Interviewer: What surface does this minibinder cover?

Designer: It lies along a helix and neighbouring loops of the phage gp6-like head-tail connector protein from Snodgrassella. All the structures and binding effects we discuss come from computation, not measurement.

Interviewer: The target's sequence is: MRFLTVKQIRDNQRLDTDEEDQLLELIGSTAEAHVIAYLNRPVYVDADEKRAAEEAGAEDGIVVTPDIILSMLITAGYFYAHREDLGRAENAAVPVNAHNLLDLHRKRPMPR

The 73-residue binder starts as: SERLRRLLEQQEGLSDNEAAAFILDNEDAFREAFRELGIEDPAVGNMLVFRSNMLAKRTGQSVADAFEEILRQ

Predicted starting complex, target first:
């Protein structure tokens, strides 16, 4: 997990034990990856990581913002809440209410 | 795919947290198995495996059968 912590996810779900911390680690890592895929651009933890990637030739990246963090927490909470039905593809996607936070930052595919 | 099937069989009967721990503890083995299927992103592959565990618990099918069903989606 690069952006979230297990504590953030646990607190967001109002969990009071660490009995599910491995589940939260997996869910958090998955939520981060799905949000980054939705943004369709590189996302960096800080300015130093972004600078290093740009020196290596990367383009169109951003440093993570509070909006992106919140959308990752929303997505992780959605996966956790629907974990019994994650076999359905619609339950394993970034939820629509997170899209509003992400759309300002999203690199849109060019229509052709 | 024999490698992935063996990994999936080891997850039978695990709790949700235990299944997540198994995936995280065996990241290299899963990554290698995912490459055989053309899945390059470990987070995508790990989610497919975890989703397979959840589907198997709901339906009573094996984790391996659930994985094949999810891939058809």
């Amino acid at each position: 997990m690069r952006f979230l912590t297990v504590k953030q996810i646990r607190d967001n779900q109002r969990l009071d034990t660490d009995e599910e911390d491995q589940l939260l680690e997996l869910i958090g890592s998955t939520a981060e990856a799905h949000v980054i895929a939705y943004l369709n651009r590189p996302v960096y933890v800080d300015a130093d990581e972004k600078r290093a990637a740009e020196e290596a030739g990367a383009e169109d990246g951003i440093v993570v913002t509070p909006d992106i963090i919140l959308s990752m927490l929303i997505t992780a909470g959605y996966f956790y809440a629907h974990r019994e039905d994650l076999g359905r593809a619609e339950n394993a996607a970034v939820p629509v209410n997170a899209h509003n936070l992400l759309d300002l930052h999203r690199k849109r595919p060019m229509p052709r | 795919s024999e490698r992935l099937r063996r990994l999936l069989e080891q997850q039978e009967g695990l709790s949700d947290n235990e299944a997540a721990a198994f995936i995280l503890d065996n990241e290299d083995a899963f990554r290698e198995a995912f490459r055989e299927l053309g899945i390059e992103d470990p987070a995508v592959g790990n989610m497919l495996v975890f989703r397979s565990n959840m589907l198997a618990k709901r339906t009573g099918q094996s984790v391996a059968d659930a994985f094949e069903e999810i891939l058809r989606q």

What does the first step, Arg51His/Arg58Lys, do?

Designer: Computed binding goes down sharply. Both swaps sit in the binder's third helix. Arg51 hydrogen-bonds to the target backbone at Leu86 and Gly87, whereas the shorter histidine bonds at Glu84. Position 58's salt bridge moves from target Asp85 to Glu84. Either swap could be responsible.

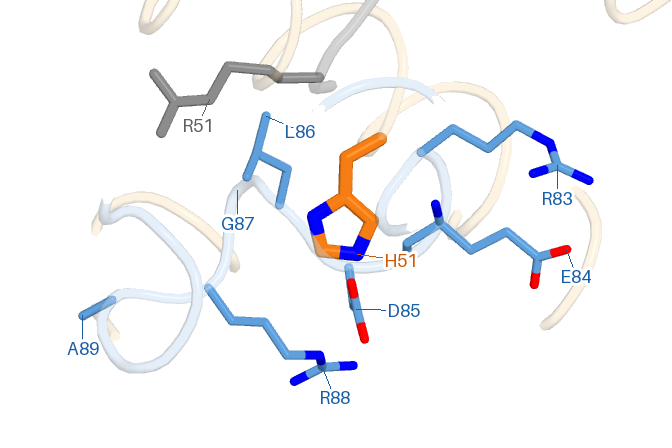
Arg51His is shown by target residues Arg83 to Ala89, with the old side chain gray, the new one orange and the target blue. Throughout, dashed lines are the polar contacts of just the one model drawn; some don't hold up in repeat predictions, and the text doesn't count them.

Interviewer: What about Asn46Ala/Met47Gln, in the same helix?

Designer: It is predicted to be strongly deleterious, and no reliable bound arrangement emerges. Binder Asn46 only grazes the target, but Met47 rests against target Thr30, His34, Phe79, Leu86 and Ala92. A polar amide probably suits that largely nonpolar patch poorly.

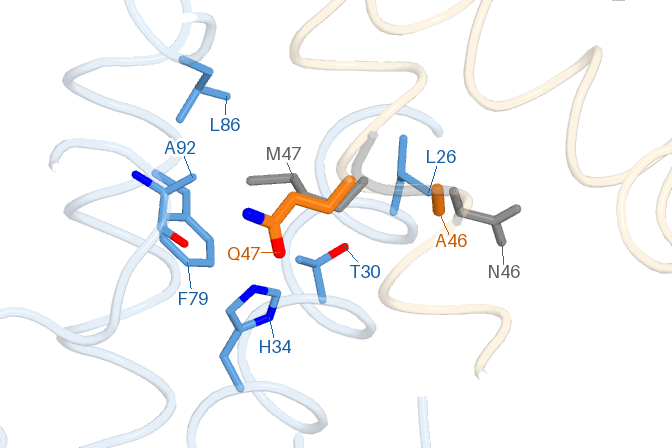
Asn46Ala/Met47Gln is overlaid on the earlier pose, near target Leu26, Thr30, His34 and Phe79.

Interviewer: And Leu24Ser/Met47Val?

Designer: Computed binding drops steeply. In the binder's second helix, serine gives up leucine's packing against target Gln22, Glu25 and Leu26. Valine keeps only target Thr30 and His34. Both swaps remove nonpolar surface, a likely cost.

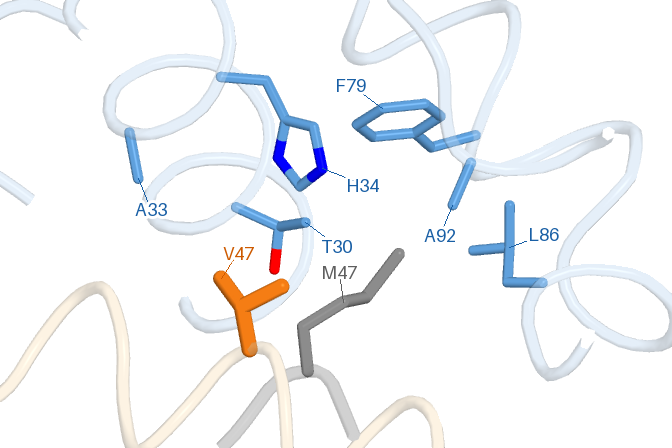
Met47Val appears with target Thr30, His34, Phe79 and Leu86.

Interviewer: How does Arg51Lys/Leu55Ser fare?

Designer: The pair is predicted to be highly deleterious. Lysine trades arginine's backbone hydrogen bonds for a salt bridge to target Glu90, and the binder shifts. Position 55 makes little contact either way. Keeping the positive charge may not be enough.

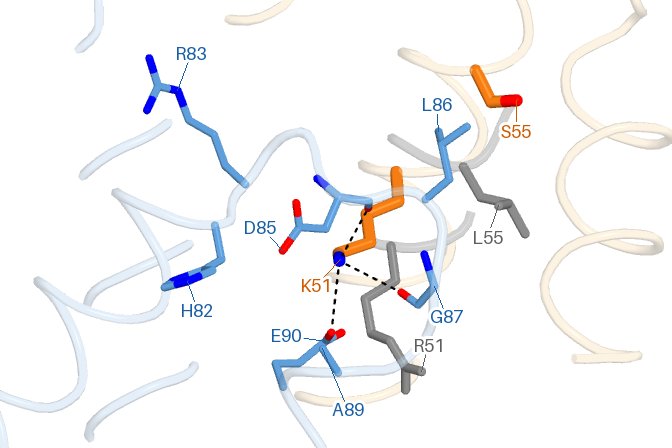
Arg51Lys/Leu55Ser is drawn beside target Leu86, Gly87 and Glu90.

Interviewer: What happens with Asp16Glu/Ala43His?

Designer: Computed binding goes up, and this replaces the start as the baseline. Both original residues only brush the target. The longer glutamate, in the second helix, forms a salt bridge with target Arg83, despite approaching the like charge of target Glu20. Histidine, in the third, packs against target Ser29 and Ala33. Extra reach may help at either site.

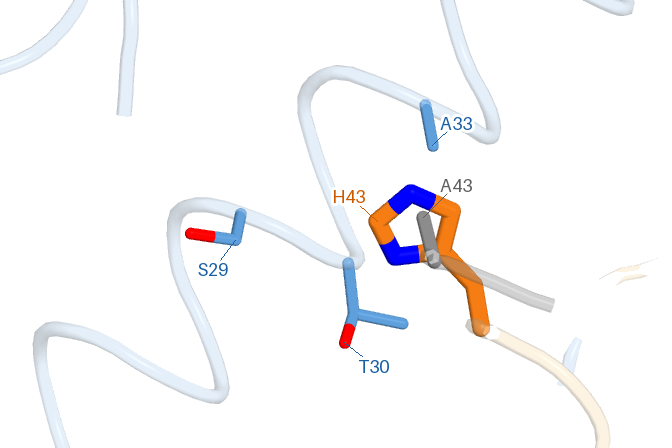
Ala43His is shown with target Ser29, Thr30 and Ala33.

Interviewer: And Asn17Trp/Ala20Val on that baseline?

Designer: It is predicted to be severely deleterious, leaving the binder's placement uncertain. Binder Asn17 hydrogen-bonds to the backbone of target Glu19, Gln22 and Leu23, where the helix begins, and tryptophan probably cannot copy that. Valine may also crowd the spot where Ala20 meets target Gln22, Leu23 and Leu26.

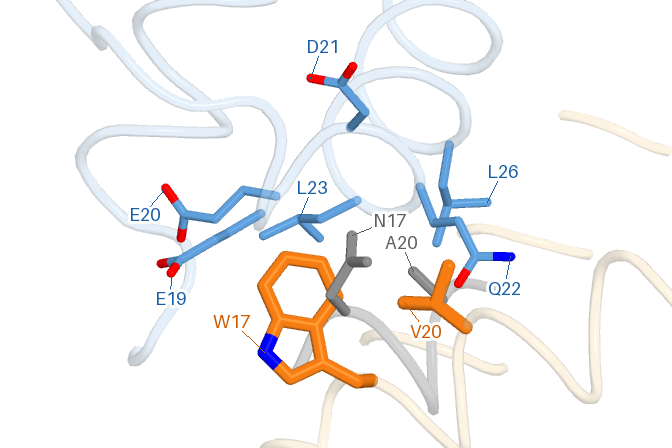
Asn17Trp/Ala20Val appears beside target Glu19 to Leu23 and Leu26.

Interviewer: What about Val44Leu/Phe50Leu?

Designer: This step is predicted to be beneficial, so both swaps join the baseline. Leu44 just reaches target Gly87, where valine had no stable contact. Leu50 keeps target Leu26 but, in this comparison, loses phenylalanine's contacts with Leu23 and Arg83. Meanwhile, binder Arg51 gains backbone hydrogen bonds to target Glu84 and Leu86, perhaps because a smaller neighbour lets that loop settle.

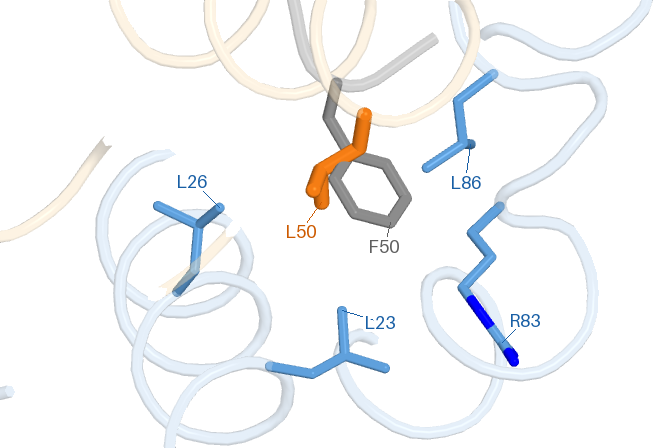
Phe50Leu is drawn among target Leu23, Leu26, Arg83 and Leu86.

Interviewer: How does Met54Ile/Arg58Lys do?

Designer: Computed binding rises, making this the baseline. Isoleucine packs against target Arg83 and Glu84 as methionine does, and lysine keeps the salt bridge that Arg58 by now makes with Glu84. Binder Met47 regains target Thr30, but other contacts disappear, so the gain has no clear explanation.

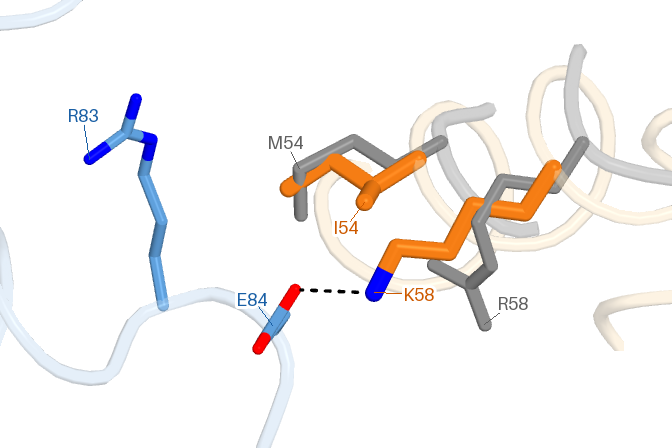
Met54Ile/Arg58Lys is shown with target Arg83 and Glu84.

Interviewer: And Ile23Leu/Arg51Tyr?

Designer: Computed binding goes far down. Position 23 loses target Leu26, tyrosine keeps none of arginine's hold on the target loop from Glu84 to Arg88, and the binder moves. A rigid ring is probably a poor substitute for a flexible side chain with several hydrogen-bond donors.

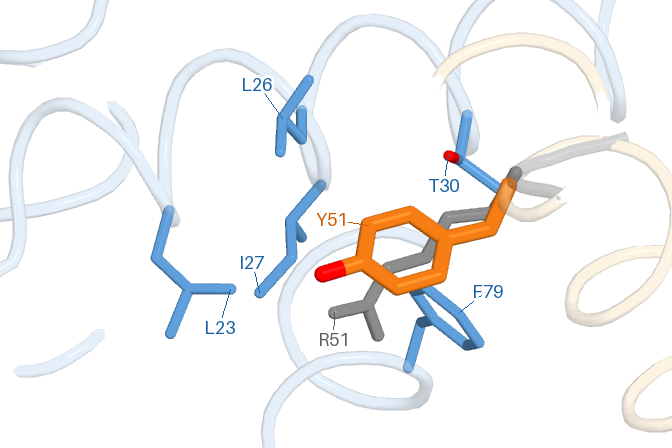
Arg51Tyr is shown with the old binder overlaid on the new pose, alongside target Leu23, Leu26, Ile27, Thr30 and Phe79.

Interviewer: What does His43Arg/Ile54Trp do?

Designer: The predicted effect is strongly deleterious. Arginine keeps target Ala33 but loses Thr30, which the baseline's histidine touches. Tryptophan still meets target Arg83 and Glu84, yet binder Lys58 loses its salt bridge, possibly displaced by the bulky ring one turn away.

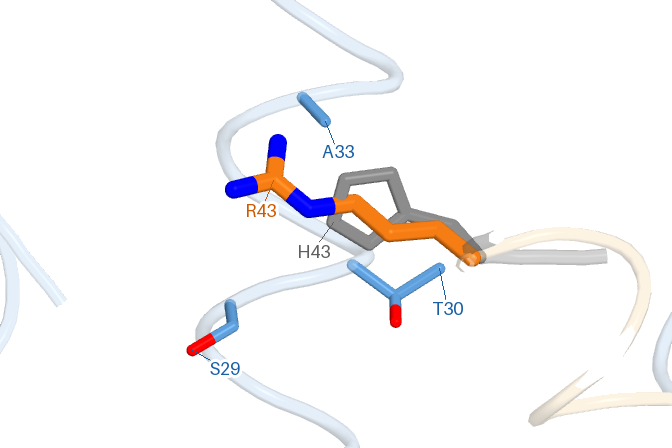
His43Arg appears with target Ser29, Thr30 and Ala33.

Interviewer: What about Asn17Met/Gln73Glu?

Designer: Computed binding falls a long way. Methionine touches target Glu20 and Leu23, but lacks the amide that makes asparagine's backbone hydrogen bonds. The binder's terminal residue goes from skimming target Arg88 to forming a salt bridge with it, which apparently does not compensate.

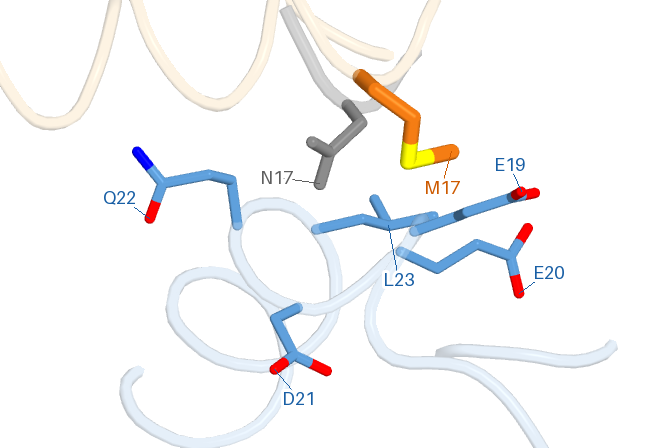
Asn17Met is drawn beside target Glu19 to Leu23.

Interviewer: And His43Ala/Ile54Met?

Designer: Restoring these two starting residues is predicted to be very deleterious. Alanine retains target Thr30 but loses Ala33, while methionine has the same partners as isoleucine. The contact changes look too modest to explain the whole drop.

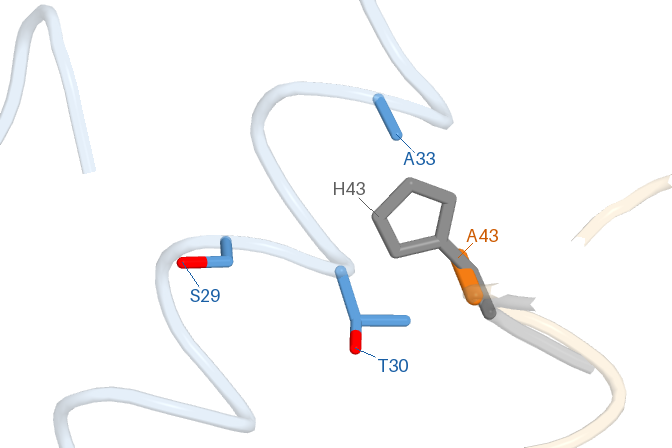
His43Ala is shown by target Ser29, Thr30 and Ala33.

Interviewer: How does Asn17Asp/Lys58Ile fare?

Designer: Computed binding goes down heavily. Aspartate keeps backbone hydrogen bonds to target Asp21, Gln22 and Leu23 but loses the one to Glu19. Its charged side chain cannot donate a hydrogen bond and may be repelled by this acidic stretch. Isoleucine also removes the salt bridge to target Glu84.

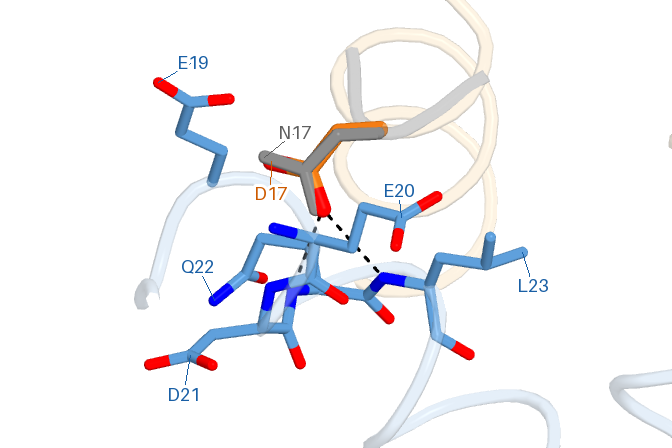
Asn17Asp appears with target Glu19 to Leu23.

Interviewer: What happens with Leu24Ile/Leu50Ala?

Designer: It is predicted to be strongly deleterious. Isoleucine holds target Glu25 and Leu26 but loses Gln22. Alanine hardly reaches the target, where Leu50 covers Leu23 and Leu26 in the current baseline. Thinner hydrophobic packing is a plausible cause.

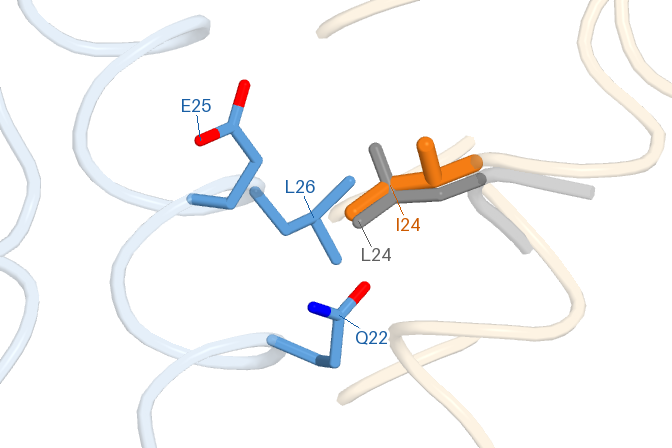
Leu24Ile is drawn with target Gln22, Glu25 and Leu26.

Interviewer: And Asn17Ala/Leu44Asn?

Designer: Computed binding goes down, though less than with the other Asn17 swaps. Alanine forfeits the backbone hydrogen bonds. Position 44, formerly just brushing target Gly87, gains a hydrogen bond to target His34, which may soften the loss.

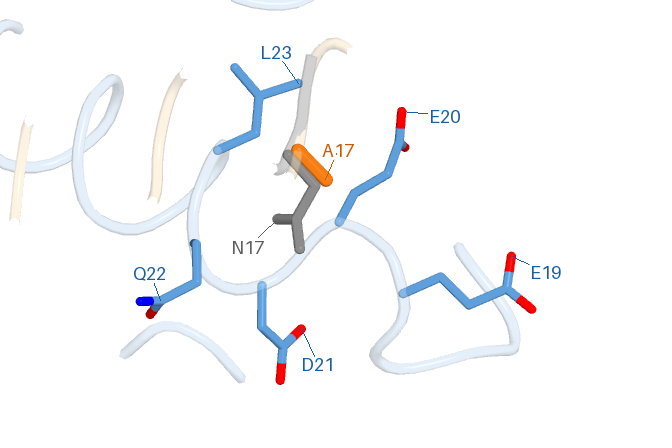
Asn17Ala is shown beside target Glu19 to Leu23.

Interviewer: What about Glu16Gln/Leu24Trp?

Designer: A large deleterious effect is predicted. Glutamine removes the like charge near target Glu20, but reduces the salt bridge with target Arg83 to a hydrogen bond. Tryptophan exchanges target Gln22 for Ser29. Either the lost charge pair or the added bulk could matter.

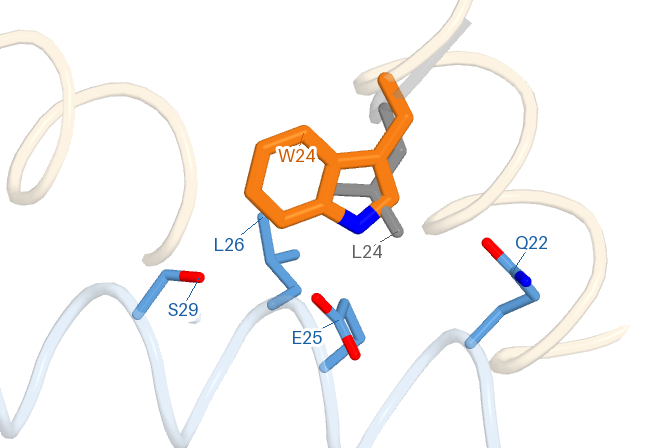
Leu24Trp appears with target Gln22, Glu25, Leu26 and Ser29.

Interviewer: And Leu24Pro/Arg51Lys?

Designer: Computed binding plunges, and the complex cannot be modelled with confidence. Proline probably disrupts the binder's second helix where leucine meets the target, and lysine is unlikely to reproduce arginine's backbone bonds to target Glu84 and Leu86.

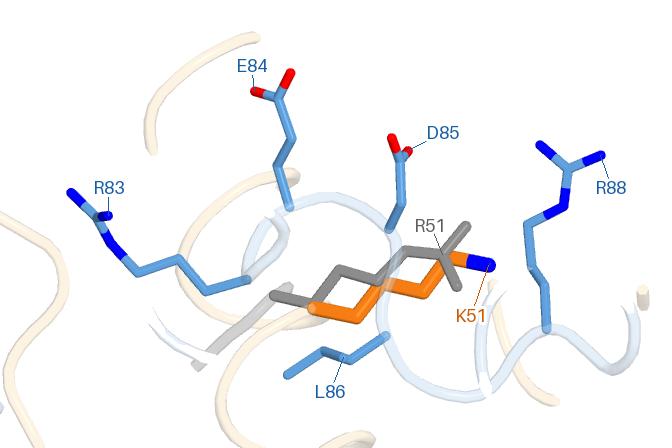
Arg51Lys is overlaid on the earlier pose, near target Arg83 to Leu86 and Arg88.

Interviewer: What does Leu48Ile/Ile54Leu do?

Designer: It is predicted to be deleterious. Position 48 loses its faint contact with target Leu86 and Gly87, while Leu54 still packs against target Arg83 and Glu84. Binder Arg51 loses its hydrogen bond to target Leu86, suggesting that nearby side-chain shapes affect its fit.

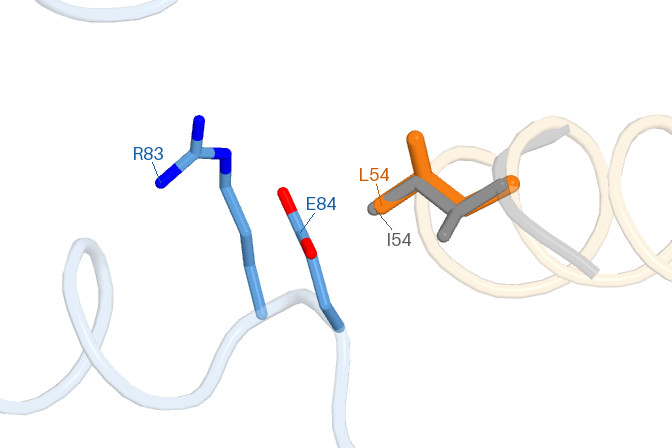
Ile54Leu is drawn with target Arg83 and Glu84.

Interviewer: Which design is best overall?

Designer: The one carrying Asp16Glu/Ala43His/Val44Leu/Phe50Leu/Met54Ile/Arg58Lys. Its predicted binding is far better than the start's, and its interface is modelled with confidence.

Its sequence is: SERLRRLLEQQEGLSENEAAAFILDNEDAFREAFRELGIEDPHLGNMLVLRSNILAKKTGQSVADAFEEILRQ

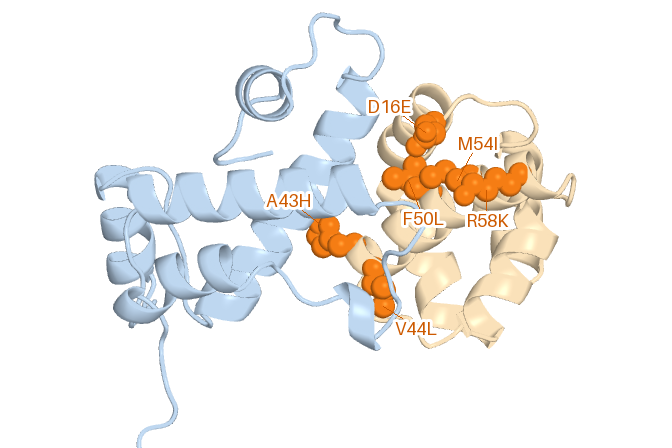
The whole final complex shows the target in pale blue and the binder in pale orange, with side chains that differ from the start as orange spheres.

Interviewer: So what does this target want from a binder?

Designer: Every step pairs two swaps, so individual preferences are inferences. The predictions favor two polar anchors on the target's backbone: binder Asn17 at the start of the helix, and Arg51 on the loop at Glu84 and Leu86. Every step replacing either lowers computed binding.

Between them, they favor a nonpolar face over target Gln22, Leu23, Leu26, Ile27 and Thr30, made from the binder's small Ala20 and Ala21 and medium-sized Ile23, Leu24, Met47 and Leu50. At the edges, they favor binder His43 against target Thr30 and Ala33, and Ile54 against target Arg83 and Glu84, with binder Glu16 and Lys58 supplying the opposite charges for those last two.

They weigh against bulky rings at binder positions 17, 24, 51 and 54, small or polar replacements at 24, 47 and 50, proline in the second helix, and giving up either salt bridge.